A tryptophan flanked by leucines, an arginine and a phenylalanine marks a largely hydrophobic stretch of helix on the target, a phosphate ABC transporter substrate-binding protein from a Bdellovibrionales bacterium. This helix and the nearby loops and strand formed the site for a 65-residue minibinder.

Target sequence: MNKVSLFVSLILGVLVYGGADSSALAQEKFVLVVNAKNSVTQVDSGIAKDIYFGRKLFWESGVKIRPALLDQKNPVTSSFLSGCLDTETSRYLAFWRRRLFSGRGVPPKQFQSEKELLEFVSQNEGAIAVVSTPPSGQAASQLKVIPLSN

Starting binder: SEEEERDERLIKELKQTLENRTDPEDIRGVLEFYLSFGNISDPEAYQRMTRAAQEAIRRVEEAAQ

Folding the sequences together gives this model.
Amino acid sequence: MNKVSLFVSLILGVLVYGGADSSALAQEKFVLVVNAKNSVTQVDSGIAKDIYFGRKLFWESGVKIRPALLDQKNPVTSSFLSGCLDTETSRYLAFWRRRLFSGRGVPPKQFQSEKELLEFVSQNEGAIAVVSTPPSGQAASQLKVIPLSN
Amino acid sequence: SEEEERDERLIKELKQTLENRTDPEDIRGVLEFYLSFGNISDPEAYQRMTRAAQEAIRRVEEAAQ
């Protein structure tokens, strides 16, 4: 194998590794959404953990928090679990199994589609959810995107 | 089978978890968790879990009357 053949193979291998894998697979993008009537303006990662592990049950307004997620097969959910909650799907489900068994809390409601999830948020003042992209169109008027801060 | 034994364990756990719940919304949330967590595909197991939650809701509603 000559130098030109080896060099071409390395460039192709590098392009395959570097171009597609590092940016596309690092983490799925996610956005936090609440009901438009909810006065919350931001959620830091500590508050998000308290919400999604069932430690915080009420917004500052006194409205009950209703956490929601896309189902466990959705990469948006796994990205949120790893990126924000510092966990992963199997450990998160095991946590809720133990917590439910002790008689405390209710896990986030799960949805198979973003449409159903966003309908839930639009209909429930205390709802918070995680989606892949900011909602648009007429549905966006009933929803509010909030930043996740550290 | 292993899956049938797992389903039986999850059904028992669900019933125990529901014993002290007093809010129908919580009971439905617990049911939804176990159906999803267990990845329940057997129709009989699915129906047994659903009936357990329905019975718990009836218990709570009767106690409120």

Nothing here was measured in an experiment; all structures and binding effects are computational predictions.

At the start, the binder's first helix lay against target Arg97, Leu100 and Phe101. Its second helix covered the patch around target Trp96 and formed salt bridges with target Lys64, Arg66 and Lys109. Each trial made one or more replacements in the current lead, the best binder up to that point.

## Trial 1: Phe33→Tyr

Phe33→Tyr was predicted to diminish binding sharply. From the binder's second helix, Phe33 had nestled among target Leu93, Trp96, Arg97, Leu100 and Pro107. With tyrosine, the binder could not be placed reliably, perhaps because this greasy pocket offers little to a buried hydroxyl. Phenylalanine stayed.

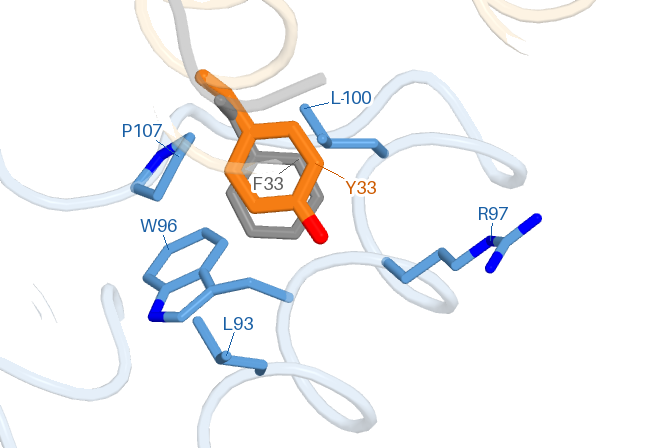
Phe33→Tyr, with the old side chain gray, the new one orange, and target Leu93, Trp96, Arg97, Leu100 and Pro107 blue. Only one of the repeated predictions is pictured each time, with dashes for its possible hydrogen bonds; the discussion ignores those that don't recur across predictions.

## Trial 2: Phe33→His

With Phe33→His, predicted affinity was far lower. Histidine keeps a flat ring but is smaller and more polar, probably a poor match for the same pocket. No convincing complex emerged, and the replacement was dropped.

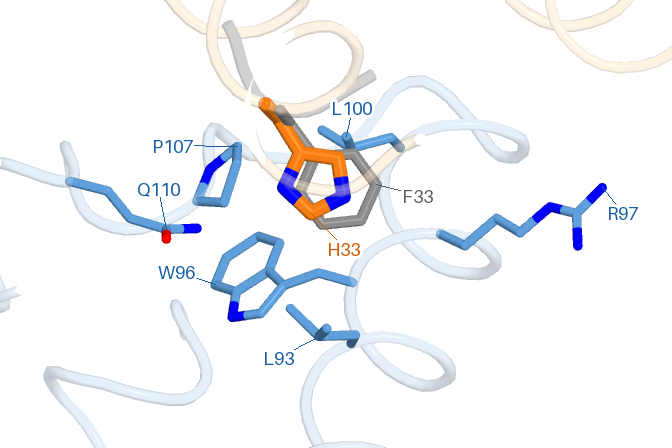
Phe33→His laid onto the earlier design's pose, near target Leu93, Trp96, Arg97, Leu100 and Pro107.

## Trial 3: Tyr34→Met

Next door, Tyr34→Met was predicted to be damaging. Tyrosine had only grazed target Arg97 and Leu100. Methionine grazed Leu100 alone, and binder Glu13 stopped packing against target Arg97. The ring, which was retained, may help position its neighbors.

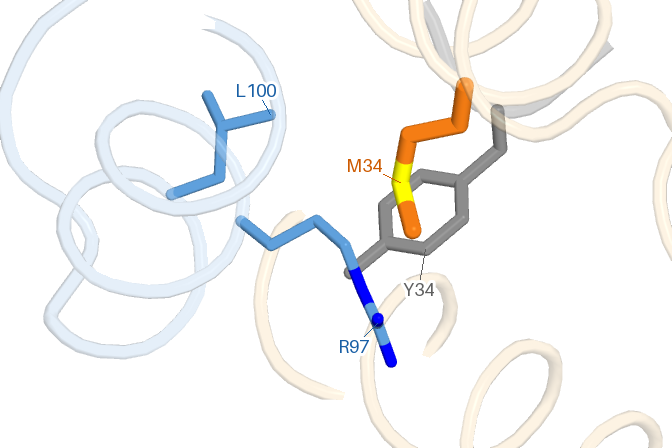
Tyr34→Met beside target Arg97 and Leu100.

## Trial 4: Arg21→Ser

Predicted affinity fell steeply with Arg21→Ser. From the loop between the binder's first two helices, arginine had rested on target Gly103 and hydrogen-bonded to the backbone of Gly105. Serine is presumably too short to reach that far. The variant had no dependable binding position and was set aside.

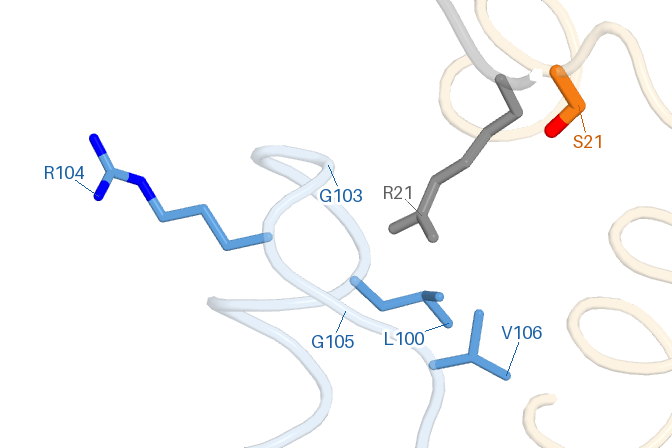
Arg21→Ser near target Leu100 and the loop from Gly103 to Val106.

## Trial 5: Phe37→Leu

Phe37→Leu, late in the second helix, was predicted to boost binding. Phenylalanine had leaned on target Leu93 and Arg97, whereas leucine made no consistent contact in this model, and binder Glu13 lost its packing against target Arg97. These contacts do not explain the gain. The variant became the current lead.

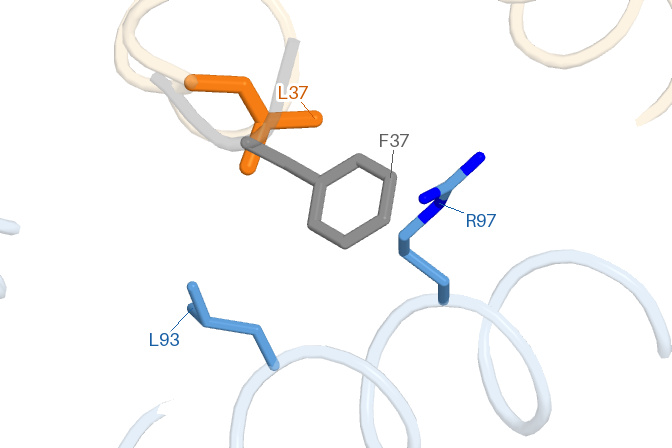
Phe37→Leu beside target Leu93 and Arg97.

## Trial 6: Phe33→Ser

Phe33→Ser was predicted to be severely damaging. A small, polar serine would leave the space between target Trp96, Leu100 and their neighbors mostly empty, which may be why the binder's placement became uncertain. The current lead stood.

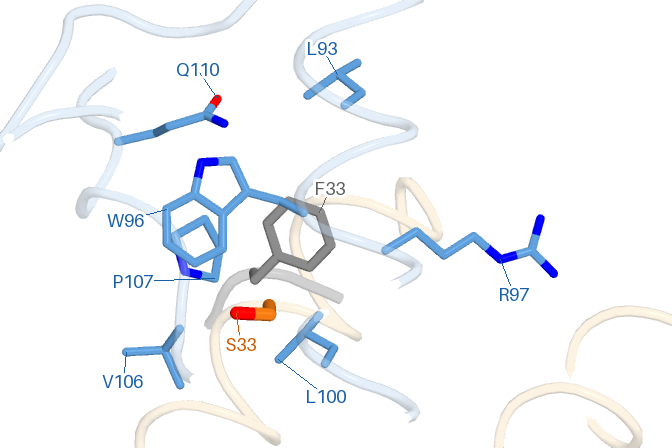
Phe33→Ser among target Leu93, Trp96, Arg97, Leu100 and Pro107.

## Trial 7: Val30→Pro

Val30→Pro gave much lower predicted affinity and was discarded. Valine had sat against target Leu100, while the proline variant yielded no trustworthy complex. Proline lacks the backbone hydrogen-bond donor that a helix uses, so it may have distorted the turn leading to binder Phe33.

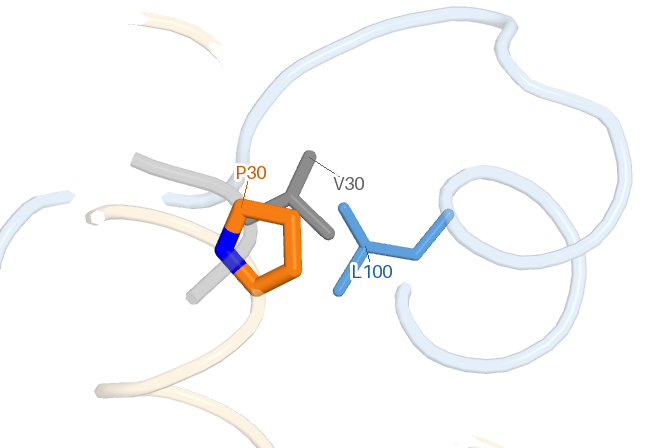
Val30→Pro next to target Leu100.

## Trial 8: Arg21→Lys, Asp26→Arg and Phe33→Asn

Together, Arg21→Lys, Asp26→Arg and Phe33→Asn were predicted to diminish binding greatly. Binder Arg21 had bonded to the backbone of target Gly105, Asp26 had touched target Val106, and Phe33 had filled the pocket. The variant could not be positioned with confidence, and none of its replacements was kept. Losing the ring is a plausible cause, but the effects cannot be separated.

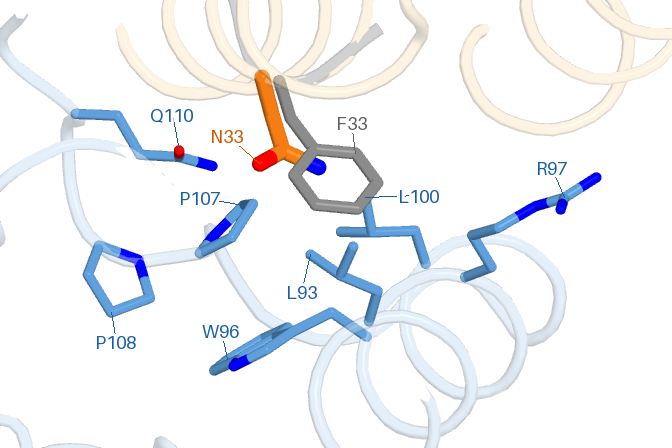
Phe33→Asn laid onto the earlier design's pose, near target Leu93, Trp96, Arg97, Leu100 and Pro107.

## Trial 9: Glu32→Leu

Predicted affinity was lower with Glu32→Leu. On the second helix, glutamate had formed a salt bridge with target Lys109, which leucine merely brushed. A charge pair was apparently given up for almost no packing, and glutamate stayed in the current lead.

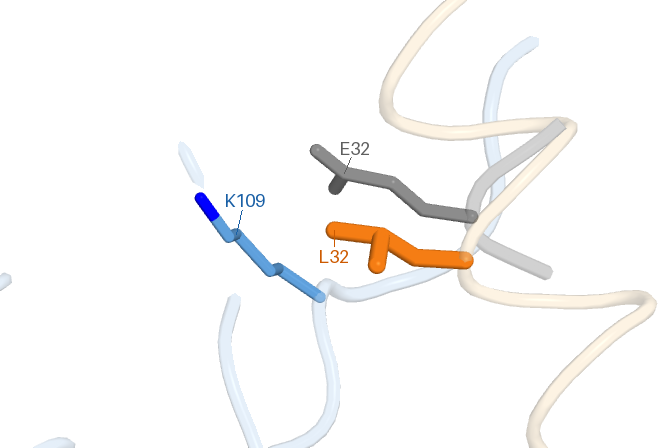
Glu32→Leu beside target Lys109.

## Trial 10: Glu13→Gln, Ser36→Ala and Gly38→Thr

The combination of Glu13→Gln, Ser36→Ala and Gly38→Thr was predicted to be highly damaging and was not adopted. It removed the charge that paired binder Glu13 with target Arg97, along with the hydroxyl of binder Ser36, a hydrogen-bond partner of target Gln110. Binder Gly38 had made no regular contact. The polar losses may have mattered, but the modelled complex was unreliable and no single replacement can be blamed.

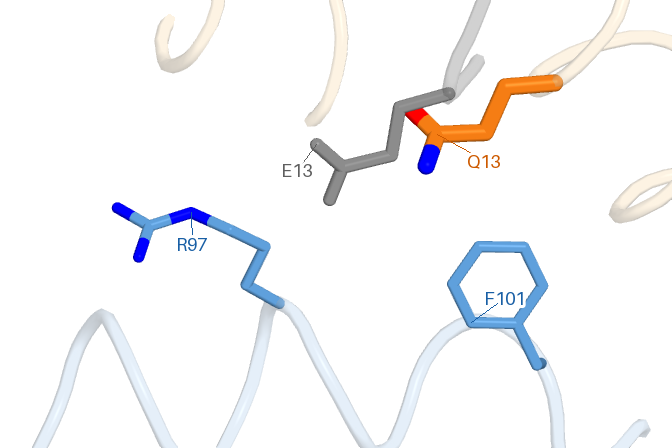
Glu13→Gln near target Arg97 and Phe101.

## Trial 11: Gly29→Ile

Gly29→Ile was predicted to boost binding greatly. Glycine, in the second helix, had scarcely reached target Val106 and Pro107, while isoleucine packed against both and against Lys109. It probably filled a gap with hydrophobic surface, and may also have steadied the helix.

Elsewhere, binder Glu13 gained contact with target Phe101, and binder Glu25 switched its salt bridge from target Arg66 to Lys109. This design, carrying Ile29 and Leu37, became the current lead.

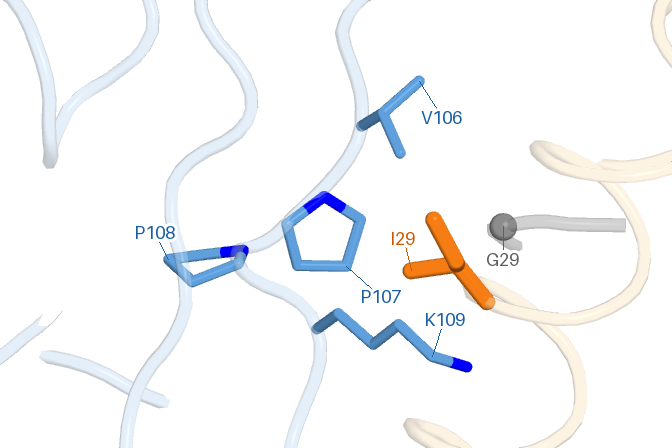
Gly29→Ile beside target Val106, Pro107, Pro108 and Lys109.

## Trial 12: Asn20→Lys

Asn20→Lys was predicted to be tolerated, leaving binding about the same. Neither side chain at this loop position engaged the target consistently, although binder Ser36 picked up a hydrogen bond to target Gln72. The current lead was unchanged.

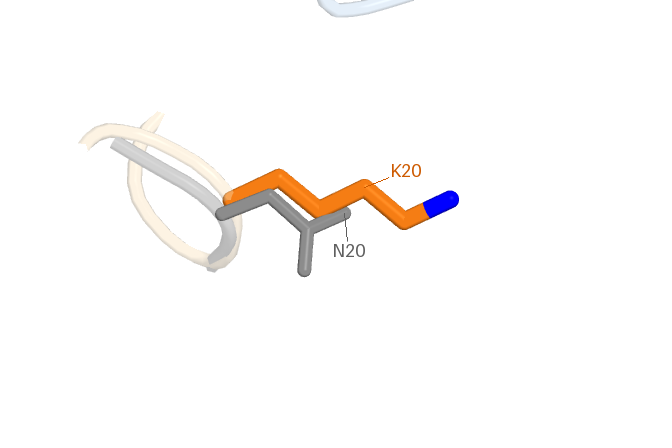
Asn20→Lys, with no target residue close enough to draw.

## Trial 13: Val30→Phe

Val30→Phe lowered predicted affinity. The ring kept valine's contact with target Leu100 and added Val106 and Pro107. However, binder Gln16 and Leu37 lost their packing on target Phe101 and Leu93, respectively, and binder Ser36 lost its hydrogen bond to target Gln110. The extra bulk seems to have disturbed the wider fit, and valine stayed.

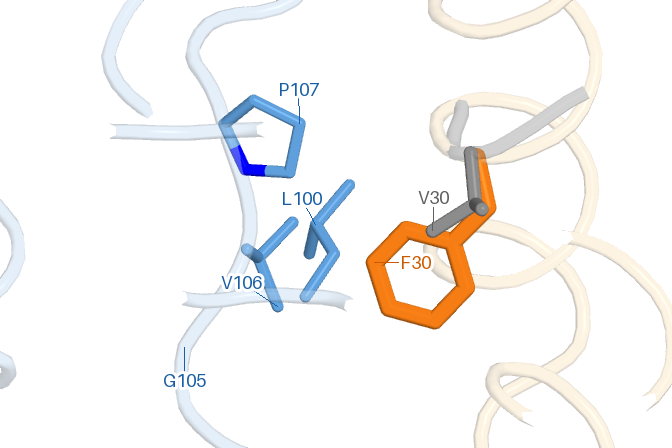
Val30→Phe near target Leu100, Gly105, Val106 and Pro107.

## Trial 14: Asp26→Lys

With Asp26→Lys, early in the second helix, predicted affinity was far lower. Contact with target Val106 survived, but the salt bridge to target Lys64 gave way to neighboring positive charges, making repulsion a likely cause. Binder Glu25 also swung from target Lys109 back to Arg66. Aspartate was retained.

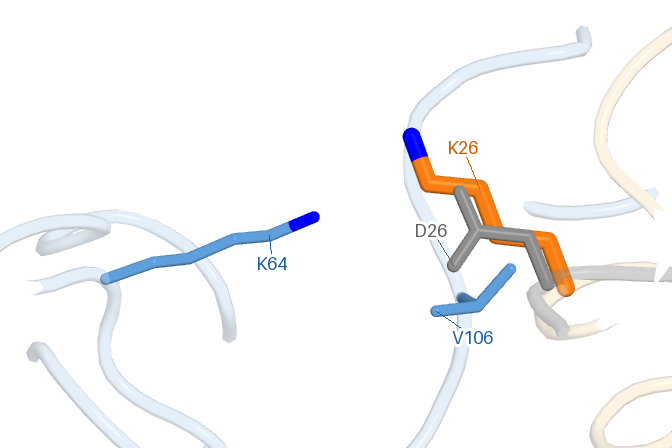
Asp26→Lys beside target Lys64 and Val106.

## Trial 15: Glu13→Leu

On the first helix, Glu13→Leu was predicted to diminish binding and was dropped. Leucine still touched target Phe101 but could not form glutamate's salt bridge with target Arg97. Binder Gln16, Val30 and Phe33 each lost some packing too. New salt bridges from binder Asp23 and Asp26 to target Arg66, and contact between binder Arg21 and target Gly103, apparently did not compensate.

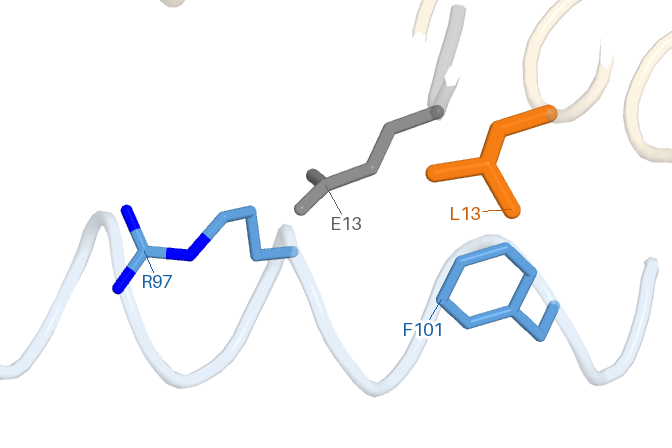
Glu13→Leu near target Arg97 and Phe101.

## Trial 16: Asn20→Lys, Glu32→Asn and Ser36→Asn

As a set, Asn20→Lys, Glu32→Asn and Ser36→Asn were predicted to be advantageous. Binder position 32 traded its salt bridge with target Lys109 for packing on Gln110 and a hydrogen bond to that residue's backbone. Position 36 kept a backbone hydrogen bond with target Gln72 and went from hydrogen-bonding Gln110 to packing against it.

Binder Lys20 again made no lasting contact and had been neutral alone, which points toward the asparagines without isolating either. All three replacements entered the current lead.

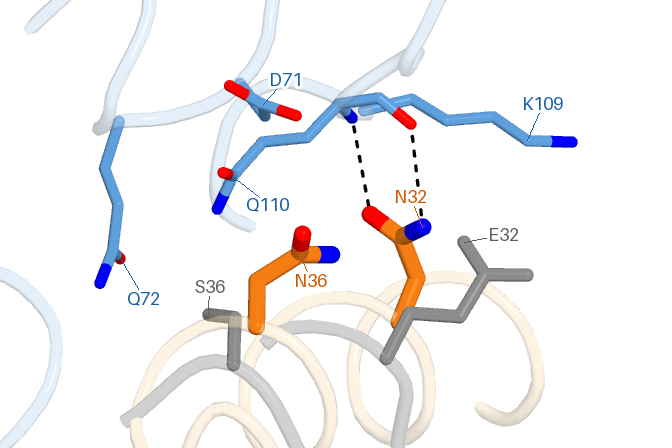
Ser36→Asn and Glu32→Asn with target Asp71, Gln72, Lys109 and Gln110.

## Trial 17: Glu4→Ala, Asp7→Asn and Ser41→Lys

Glu4→Ala, Asp7→Asn and Ser41→Lys left predicted affinity essentially unchanged. The first two sat early in the binder's first helix and the third in a loop, all without sustained target contact before or after. They were not carried forward.

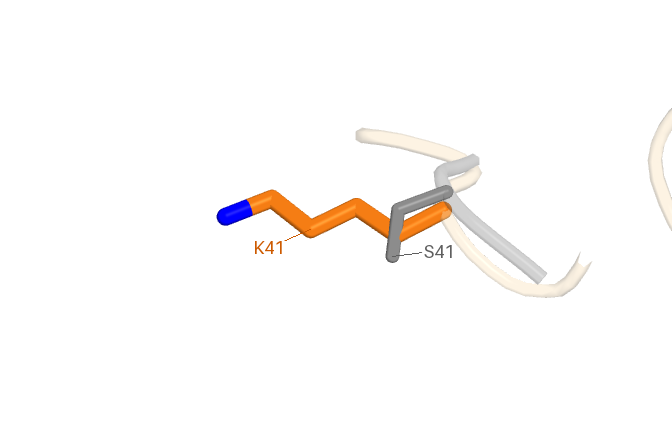
Ser41→Lys, with no target residue near enough to show.

## Trial 18: Glu13→Trp, Gln16→Asn and Arg21→Lys

Glu13→Trp, Gln16→Asn and Arg21→Lys were jointly predicted to be very damaging. Tryptophan lay against target Arg97 and Phe101 but gave up the salt bridge, the shorter asparagine hardly reached Phe101, and lysine preserved the bond to the backbone of target Gly105.

Binder Lys20 gained contact with target Gly103, and binder Asp23 paired with target Lys64 and Arg66. Meanwhile, binder Val30, Asn36 and Asn39 lost contacts with target Leu100, Gln110 and Lys73, respectively. This suggests that the binder shifted, though no one replacement can be held responsible. None was kept.

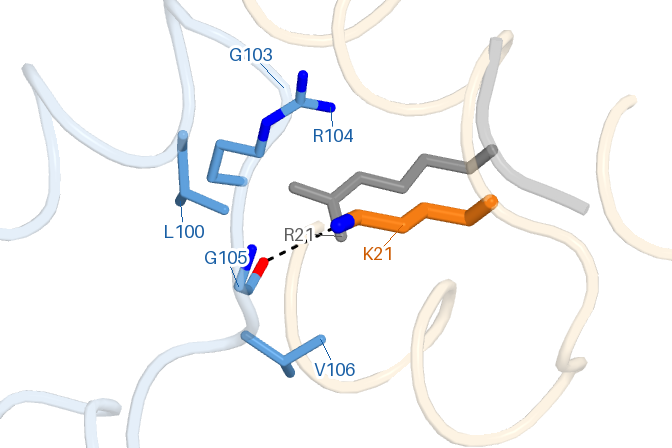
Arg21→Lys near target Leu100 and the loop from Gly103 to Val106.

## What this target wants

The best design came from trial 16. It carried Asn20→Lys, Gly29→Ile, Glu32→Asn, Ser36→Asn and Phe37→Leu, with a confidently modelled interface and far higher predicted affinity than the start.

Final binder: SEEEERDERLIKELKQTLEKRTDPEDIRIVLNFYLNLGNISDPEAYQRMTRAAQEAIRRVEEAAQ

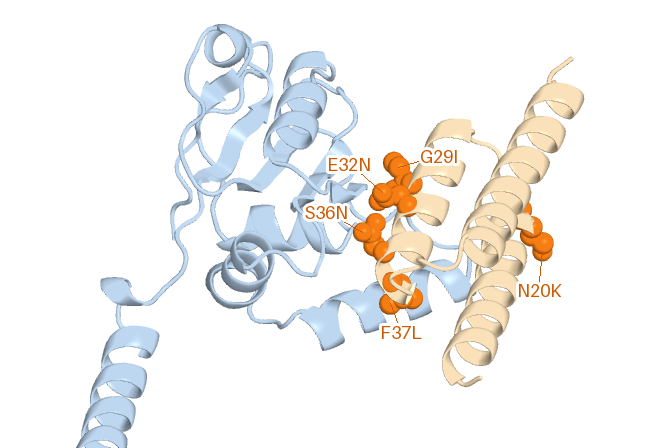
The final complex, with the target pale blue, the binder pale orange, and side chains that differ from the start as orange spheres.

The predictions favor a closely fitted hydrophobic center on the binder's second helix. That means phenylalanine at 33 in the pocket around target Trp96, isoleucine at 29 against target Val106 and Pro107, and a compact valine at 30 on target Leu100. Tyrosine was preferred to methionine at 34. Leucine was preferred to phenylalanine at 37, and in the final model it rested on target Leu93 and Arg97.

Around that center, they favor acids facing the target's positive charges, notably binder Glu13 opposite target Arg97 and binder Asp26 opposite target Lys64. They also favor a long hydrogen-bond donor, arginine, at binder position 21 to reach the backbone of target Gly105, and asparagines at 32 and 36, tested only together, beside target Gln110.

The predictions argue against smaller or more polar residues at binder position 33, even tyrosine, and against proline or a bulky ring at 30. They likewise disfavor serine at 21, a positive charge at 26, and trading the salt bridge at 13 or 32 for a leucine.